# Designing a nanobody against a cupin domain-containing protein

Target, a cupin domain-containing protein from Microbacteriaceae: MKTVITAETADGRSIVAREERPIELVASGFPQFGNVPLDASDGPIPLPNDGTRHRNPSFFPPAGGYRFFLLRIDPQNNEPTEPPSVDQWAEAEAMFPGLFSGYGDDGLERTDTVDFGYVVEGSATLVLGDGSETRLEAGDAFVQNGTRHRWYNPGDAPATLVIVITGQPRG

Starting nanobody, numbered sequentially rather than by an antibody scheme: EVQLVESGGGLVQAGGSLGLSCSASGLTGSFYITGWYRQAPGKQREFVARITVFGSTDYADTVKGRFTISRDNAKNTVYLQMNSLKPEDTAVYYCSSLWGIGPRYWGQGTLVTVSS

This is the structural model for those sequences.
């Protein structure tokens, strides 16, 4: 799969700035997921004139920013039986700064974002703070409005989600 | 089997200080979050403080400025330094740890009594 990223040059030409293949970034020792960054911006439009991907200091965007990524959720029977080592936590934080910062006492997470997503392949279950579970299958879409949640995959095949998360102030 | 053990509880005068510790055993890894919770007689258990494996901290408003949480990764131990103690701080203090999608663990609790 490729990602086509467009830009506008300093002299106003519309171009394809780059074409990229996703690099799967799965931190060792973590539960069965992989975040594959596709694009991101924290700033206003126009984006960098040459379409250059800038480095983001955090996985989650500030208000007005966005992140675009693939999320792979492997079957739950691949879950590790022990927590990661300190070094494995440090590796994951370096790959995804702040990814785990939203975890609460119930093992669910909440972030100051609205998440728009679509299930490309497989199925996954969305668990909310009220205990409800909603199964999503390939072809299903979701809008996750900053609610306390987690994902898991009770099936036997990987699920692939495409997600855009947008930073929002919390009221 | 994973065990969390609290120590350091006891009787202390109002305005005094007390240090608690929470040691984890039965595992080779480290929890993402370790925290302190407390339960006074007749009350629900409430959050006190938490620290991540990276050292980021969060505190309940009622203890900010008085309590300090810290950790020693080499000893797999988390500490709660409690200063300027008030009678309202009297409770059983529980250590709790979580590592993402794994189970949450609780210690047995240690009693802190703050007298007049």
């Amino acid at each position: 799969m490729k990602t086509v990223i467009t830009a506008e040059t300093a002299d106003g030409r519309s171009i394809v700035a780059r074409e990229e293949r996703p690099i799967e970034l799965v931190a060792s020792g973590f539960p069965q997921f992989g975040n594959v960054p596709l694009d991101a911006s924290d700033g206003p439009i126009p984006l960098p004139n040459d379409g250059t991907r800038h480095r983001n200091p955090s996985f989650f965007p500030p208000a007005g920013g966005y992140r675009f990524f693939l999320l792979r959720i492997d079957p739950q029977n691949n879950e590790p039986t022990e927590p990661p080592s300190v070094d494995q936590w440090a590796e994951a934080e370096a790959m995804f700064p702040g990814l785990f910062s939203g975890y609460g006492d119930d093992g669910l997470e909440r972030t100051d974002t609205v998440d728009f997503g679509y299930v490309v392949e497989g199925s996954a279950t969305l668990v909310l703070g009220d205990g409800s579970e909603t199964r999503l299958e390939a072809g299903d879409a979701f809008v996750q409005n900053g609610t306390r949640h987690r994902w898991y995959n009770p099936g036997d095949a990987p699920a692939t989600l495409v997600i855009v998360i947008t930073g929002q102030p919390r009221g | 089997e994973v065990q969390l053990v609290e120590s350091g509880g006891g009787l202390v005068q109002a305005g005094g200080s007390l240090g608690l510790s929470c040691s984890a055993s039965g595992l080779t890894g480290s929890f993402y979050i370790t925290g302190w919770y407390r339960q006074a007689p007749g009350k629900q258990r409430e959050f006190v403080a938490r620290i991540t494996v990276f050292g980021s901290t969060d505190y309940a408003d009622t203890v900010k400025g008085r309590f300090t949480i810290s950790r020693d990764n080499a000893k797999n131990t988390v500490y709660l330094q409690m200063n300027s103690l008030k009678p309202e701080d009297t409770a059983v203090y529980y250590c709790s740890s979580l590592w993402g999608i794994g189970p949450r663990y609780w210690g047995q609790g240690t009693l802190v009594t703050v007298s007049s």

All structures and binding effects described here are model predictions, not experimental findings.

## Candidate 1

Changing serine 30 to tyrosine and tyrosine 32 to isoleucine, both in the binder's CDR1, is computed to weaken binding. In the template, initially the starting design, Ser30 makes backbone hydrogen bonds with target Pro84 and Trp89, while Tyr32 lies against target Trp89 and Phe100. The candidate cannot be placed reliably, so its contacts offer no explanation.

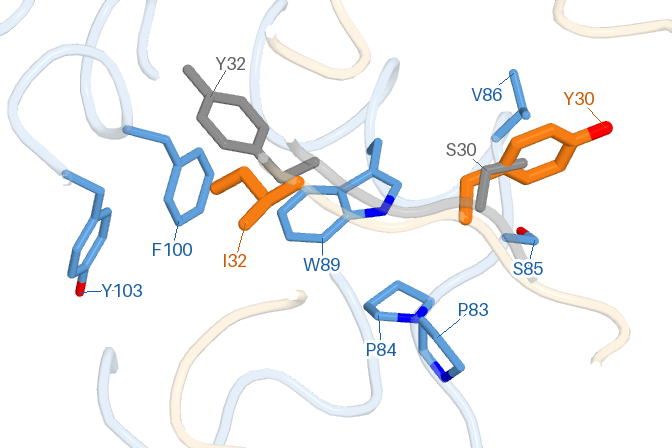
Serine 30 to tyrosine and tyrosine 32 to isoleucine near target Trp89 and Phe100, with old side chains gray, new ones orange and target residues blue. These views use one predicted model apiece and draw its polar contacts as dashes; some don't hold up in repeat predictions, and the text doesn't count them.

## Candidate 2

Our model suggests that changing glycine 29 to asparagine in CDR1 hinders recognition. Gly29 grazes target residues Glu82 to Ser85, and the candidate's position is uncertain. This close approach may leave little room for a side chain.

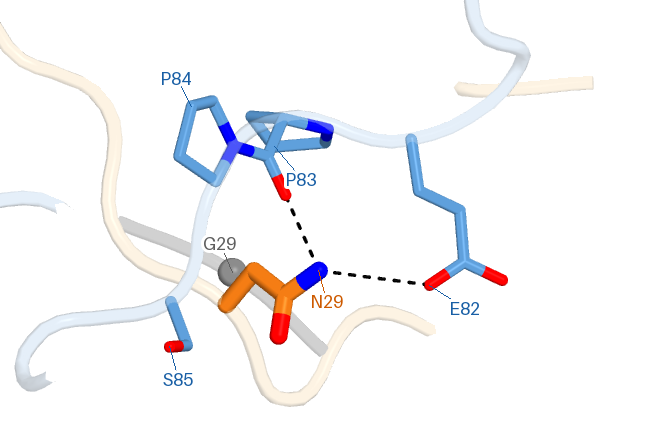
Glycine 29 to asparagine beside target Glu82 to Ser85.

## Candidate 3

Changing threonine 28 to histidine in CDR1 does essentially nothing to predicted binding. Thr28 hydrogen-bonds to target Glu82; histidine rests against that residue and bonds through backbone instead. The arrangements appear interchangeable, and the template stays.

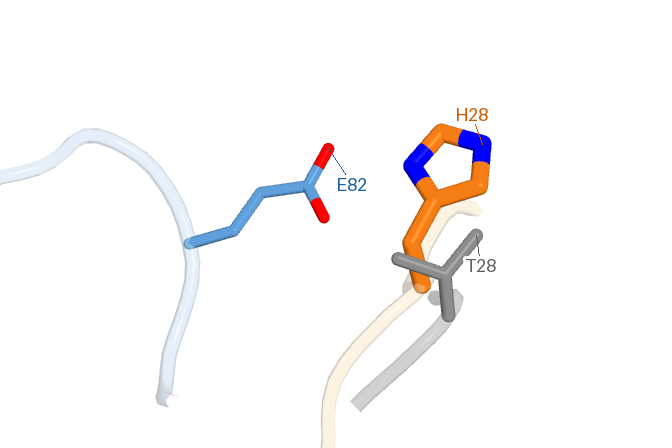
Threonine 28 to histidine beside target Glu82.

## Candidate 4

For isoleucine 33 to arginine in CDR1, predicted binding is higher. Isoleucine only brushes target Tyr103, whereas arginine hydrogen-bonds to its backbone and forms a salt bridge with target Asp105. The long, positive side chain apparently suits this acidic loop, outweighing the loss of Tyr32's hydrogen bond to target Phe100. This candidate becomes the template.

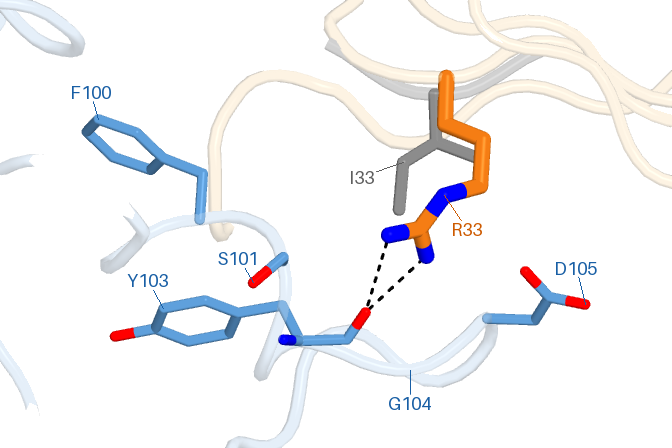
Isoleucine 33 to arginine near target Tyr103 and Asp105.

## Candidate 5

With serine 30 to tyrosine in CDR1 and leucine 98 to serine in CDR3, the nanobody is expected to bind more loosely. Tyr30 preserves the backbone bonds and adds contact with target Ser85 and Val86, but Ser98 loses leucine's packing against target Asp105 and Gly107. Binder Val53 also leaves target Val86. Either replacement could be responsible.

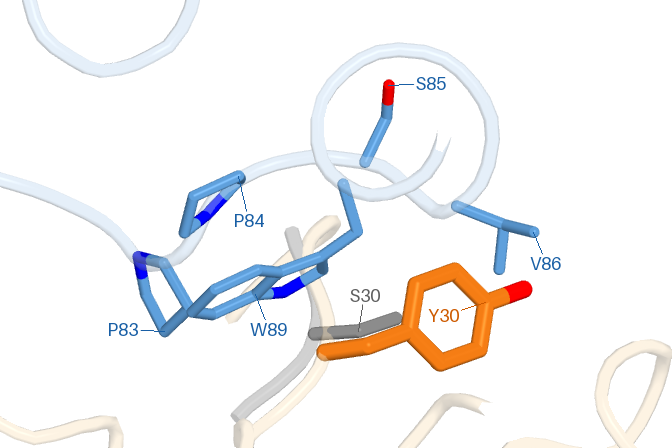
Serine 30 to tyrosine near target Pro84, Val86 and Trp89.

## Candidate 6

Changing leucine 27 to methionine and serine 30 to proline in CDR1 has a strongly negative computed effect on engagement. In the template, Leu27 lies against target Glu82 and Pro83, and Ser30 bonds with target Pro84 and Trp89. No dependable arrangement emerges for the candidate. Proline lacks a backbone amide hydrogen and could disrupt that bonding, although its effect is not isolated.

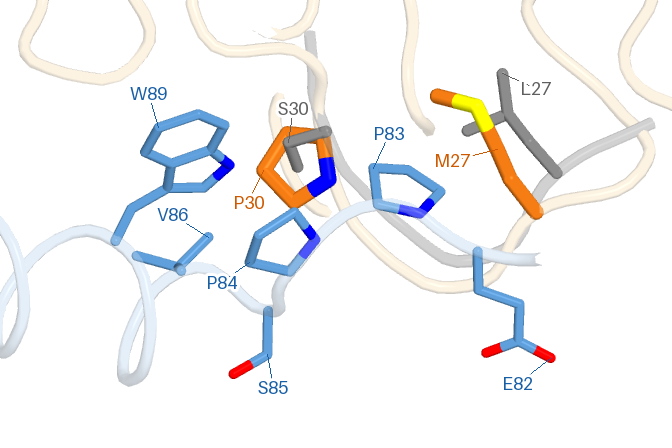
Leucine 27 to methionine and serine 30 to proline near target Glu82 to Val86 and Trp89.

## Candidate 7

Changing glycine 26 to phenylalanine in CDR1 and arginine 104 to valine in CDR3 is computed to favor binding. Phe26 reaches lightly to target Glu82, where glycine had no lasting contact. Val104 exchanges arginine's packing and backbone hydrogen bond at target Asp105 for contact with target Gly107, and framework Tyr37 regains packing against Asp105. These modest changes do not clearly explain the gain. Both replacements enter the template.

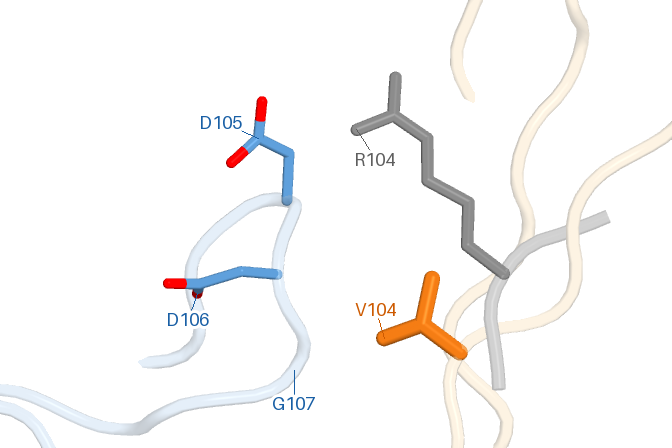
Arginine 104 to valine near target Asp105, Asp106 and Gly107.

## Candidate 8

Our model suggests that glycine 100 to proline and glycine 102 to methionine, both in CDR3, enhance recognition. Pro100 nestles against target Trp89, Phe100 and Tyr103, which glycine only skimmed, while binder Ile101 loses contact with the latter two. Met102 adds a faint touch on target Glu79. Proline may fill this aromatic patch and stiffen the loop, but the pair shares the credit, and both are carried forward.

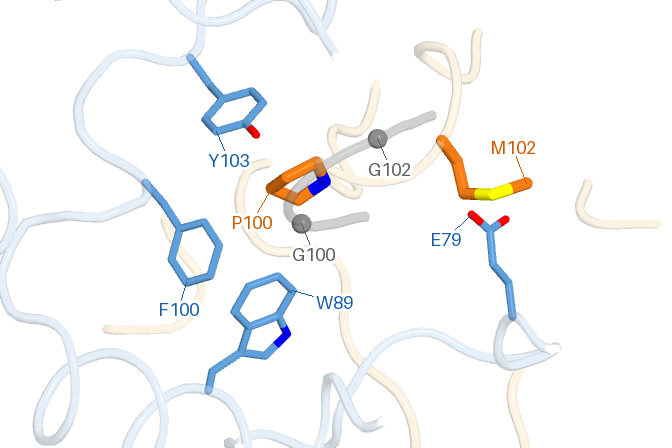
Glycine 100 to proline and glycine 102 to methionine near target Glu79, Trp89, Phe100 and Tyr103.

## Candidate 9

Changing leucine 27 to tyrosine in CDR1 and valine 53 to threonine in CDR2 reduces predicted binding. Position 27 loses its backbone hydrogen bond to target Glu82. Thr53 keeps valine's contact with target Trp89 but not with Val86. Threonine resembles valine in shape, yet its hydroxyl may suit this nonpolar helix face less well.

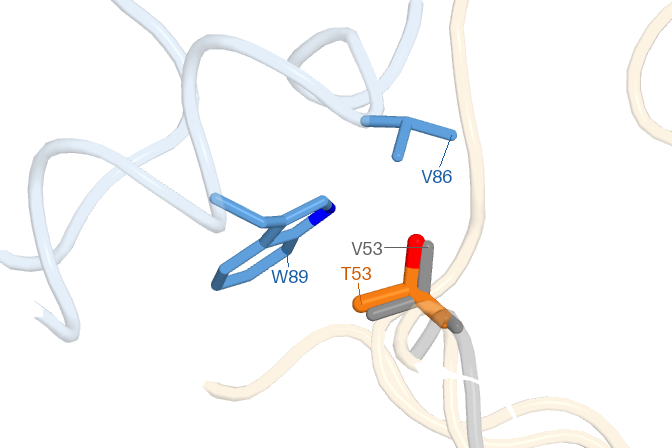
Valine 53 to threonine beside target Val86 and Trp89.

## Candidate 10

For phenylalanine 26 to asparagine in CDR1 and tryptophan 99 to phenylalanine in CDR3, predicted binding is lower. In the current template, Phe26 rests on target Glu82 and Pro83; asparagine merely grazes Glu82. Trp99 spans target Pro80 to Pro84 and Trp89, whereas the smaller Phe99 gives up Pro80 to Glu82 and gains target Phe30. Both replacements uncover part of the proline-rich loop, a plausible cost.

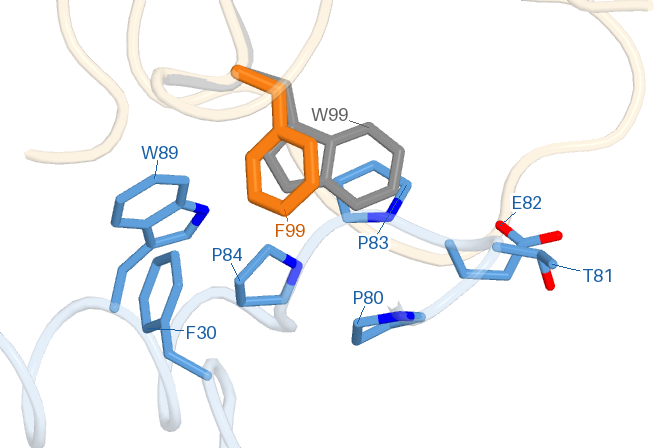
Tryptophan 99 to phenylalanine near target Phe30, Pro80 to Pro84 and Trp89.

## Candidate 11

With threonine 28 to asparagine in CDR1 and proline 100 to tryptophan in CDR3, the nanobody is expected to bind much more loosely. Asn28 still hydrogen-bonds to target Glu82, though no longer through backbone. Trp100 keeps proline's aromatic partners and adds target Phe30 and Phe33. However, binder Ile101 loses those same two residues, and binder Trp99 loses target Trp89. The larger ring may be displacing its neighbors.

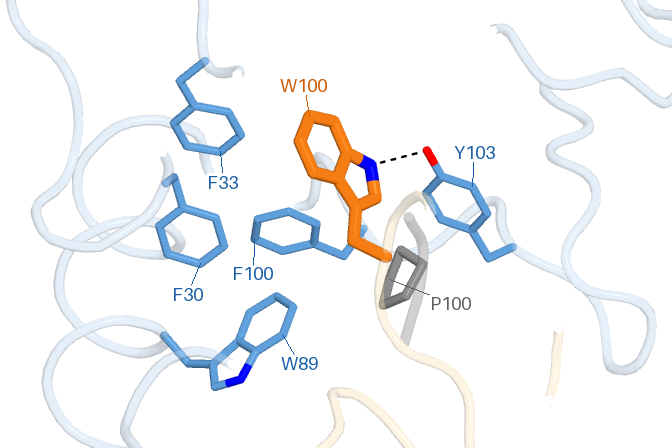
Proline 100 to tryptophan among target Phe30, Phe33, Trp89, Phe100 and Tyr103.

## Candidate 12

Changing phenylalanine 26 to methionine and tyrosine 32 to lysine in CDR1 sharply reduces computed engagement. Met26 retains only a slight touch on target Glu82. Lys32 reaches target Trp89 but, unlike tyrosine, misses target Phe100. Binder Asn73 and Trp99 also lose contacts with the target helix. Flexible chains seem poor substitutes for this pair of rings.

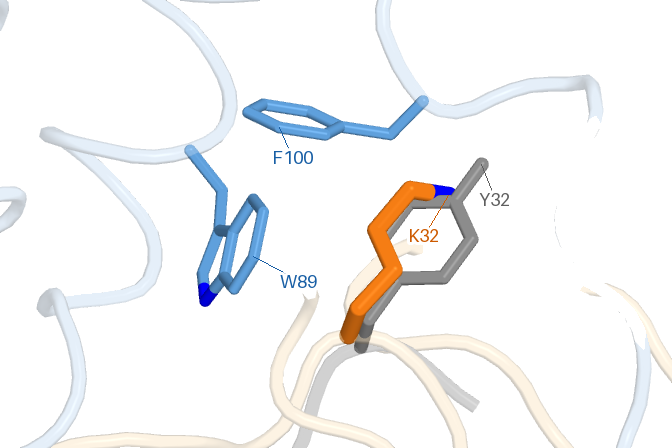
Tyrosine 32 to lysine beside target Trp89 and Phe100.

## Candidate 13

Changing threonine 28 to serine in CDR1 and arginine 50 to threonine in CDR2 is computed to be unfavorable for binding. Ser28 trades a backbone hydrogen bond for another bond to target Glu82. Short, neutral Thr50 loses arginine's salt bridge with target Asp105. That loss is a likely cause, although the two replacements are not separated.

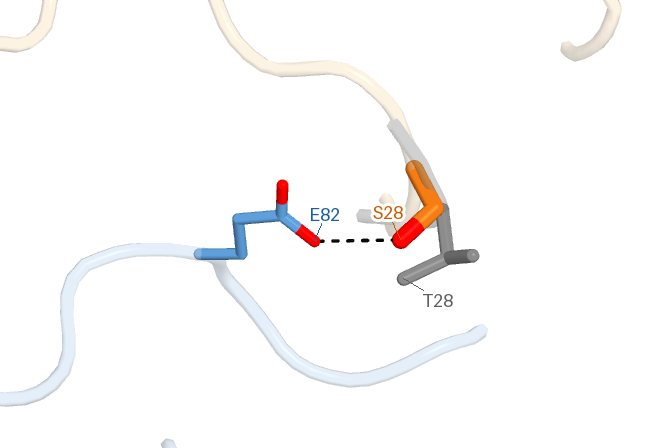
Threonine 28 to serine beside target Glu82.

## Candidate 14

Our model suggests that phenylalanine 26 to glycine in CDR1 and proline 100 to leucine in CDR3 greatly hinder recognition. Gly26 forfeits the ring's packing against target Glu82 and Pro83. Leu100 keeps target Trp89 and gains target Phe30, but loses target Phe100 and Tyr103. As with tryptophan here, binder Trp99 and Ile101 shed contacts, suggesting that compact proline fits the loop better.

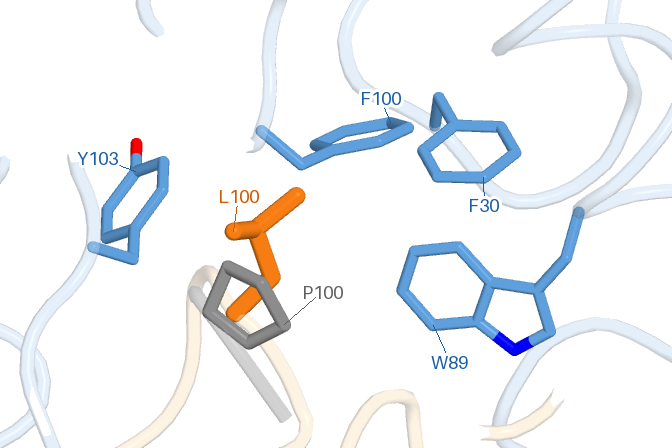
Proline 100 to leucine near target Phe30, Trp89, Phe100 and Tyr103.

## Candidate 15

Changing phenylalanine 26 to lysine and leucine 27 to lysine in CDR1 weakens predicted binding. Lys26 makes no persistent contact, and position 27 loses its backbone bond to target Glu82. Neither lysine forms a salt bridge, so positive charge near this glutamate appears not to compensate.

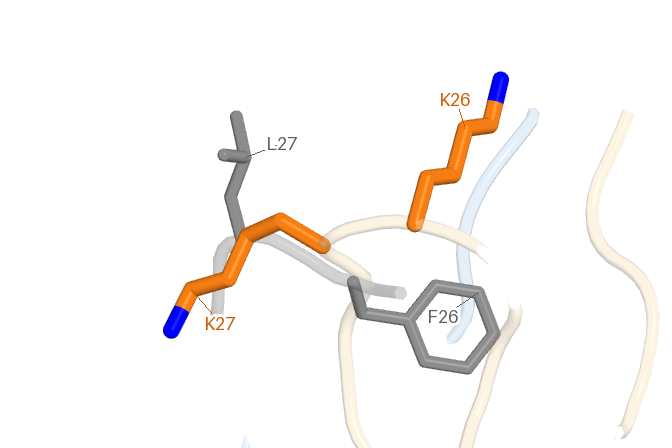
Phenylalanine 26 to lysine and leucine 27 to lysine, with the old binder laid onto the new pose and no target residue close enough to draw.

## Candidate 16

For glycine 29 to lysine and phenylalanine 31 to leucine in CDR1, predicted binding is much lower. Lys29 lies along target Glu82 to Ser85 and forms a salt bridge with Glu82, replacing glycine's backbone hydrogen bond. Leu31 keeps phenylalanine's contact with target Pro83, while binder Phe26 loses Glu82. Since asparagine at 29 also fares worse, this loop may depend on glycine, though Leu31 could contribute.

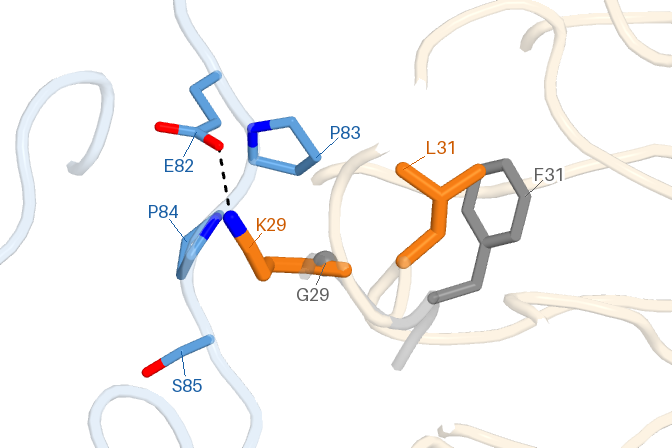
Glycine 29 to lysine and phenylalanine 31 to leucine beside target Glu82 to Ser85.

## The resulting design

Candidate 8 is the best overall, with a confidently modelled interface and far better predicted binding than the start. It carries Phe26, Arg33, Pro100, Met102 and Val104.

Final sequence: EVQLVESGGGLVQAGGSLGLSCSASFLTGSFYRTGWYRQAPGKQREFVARITVFGSTDYADTVKGRFTISRDNAKNTVYLQMNSLKPEDTAVYYCSSLWPIMPVYWGQGTLVTVSS

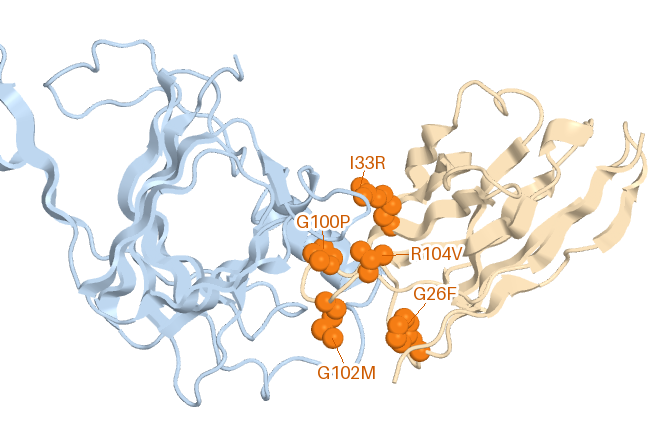
The final complex, with the target pale blue, the binder pale orange and side chains that differ from the start as orange spheres.

## What the predictions favor

Along the target's proline-rich loop, Pro80 to Pro84, the predictions favor broad rings at binder positions 26 and 99, and backbone hydrogen bonds from positions 27 to 30. Glycine is preferred at 29, while 28 tolerates histidine as well as threonine.

Against target Val86, Trp89, Phe100 and Tyr103, they favor closely fitting, largely nonpolar side chains: binder Tyr32, Val53 and Pro100, supported by Phe54. At target Asp105, they favor arginines at binder positions 33 and 50, alongside the hydrogen bond from Tyr37.

The predictions discourage proline at binder position 30, bulkier residues at 100, lysines in place of CDR1 packing or backbone contacts, and removal of Arg50. Most of these preferences come from paired replacements and remain tentative; Arg33 is the only predicted gain isolated on its own.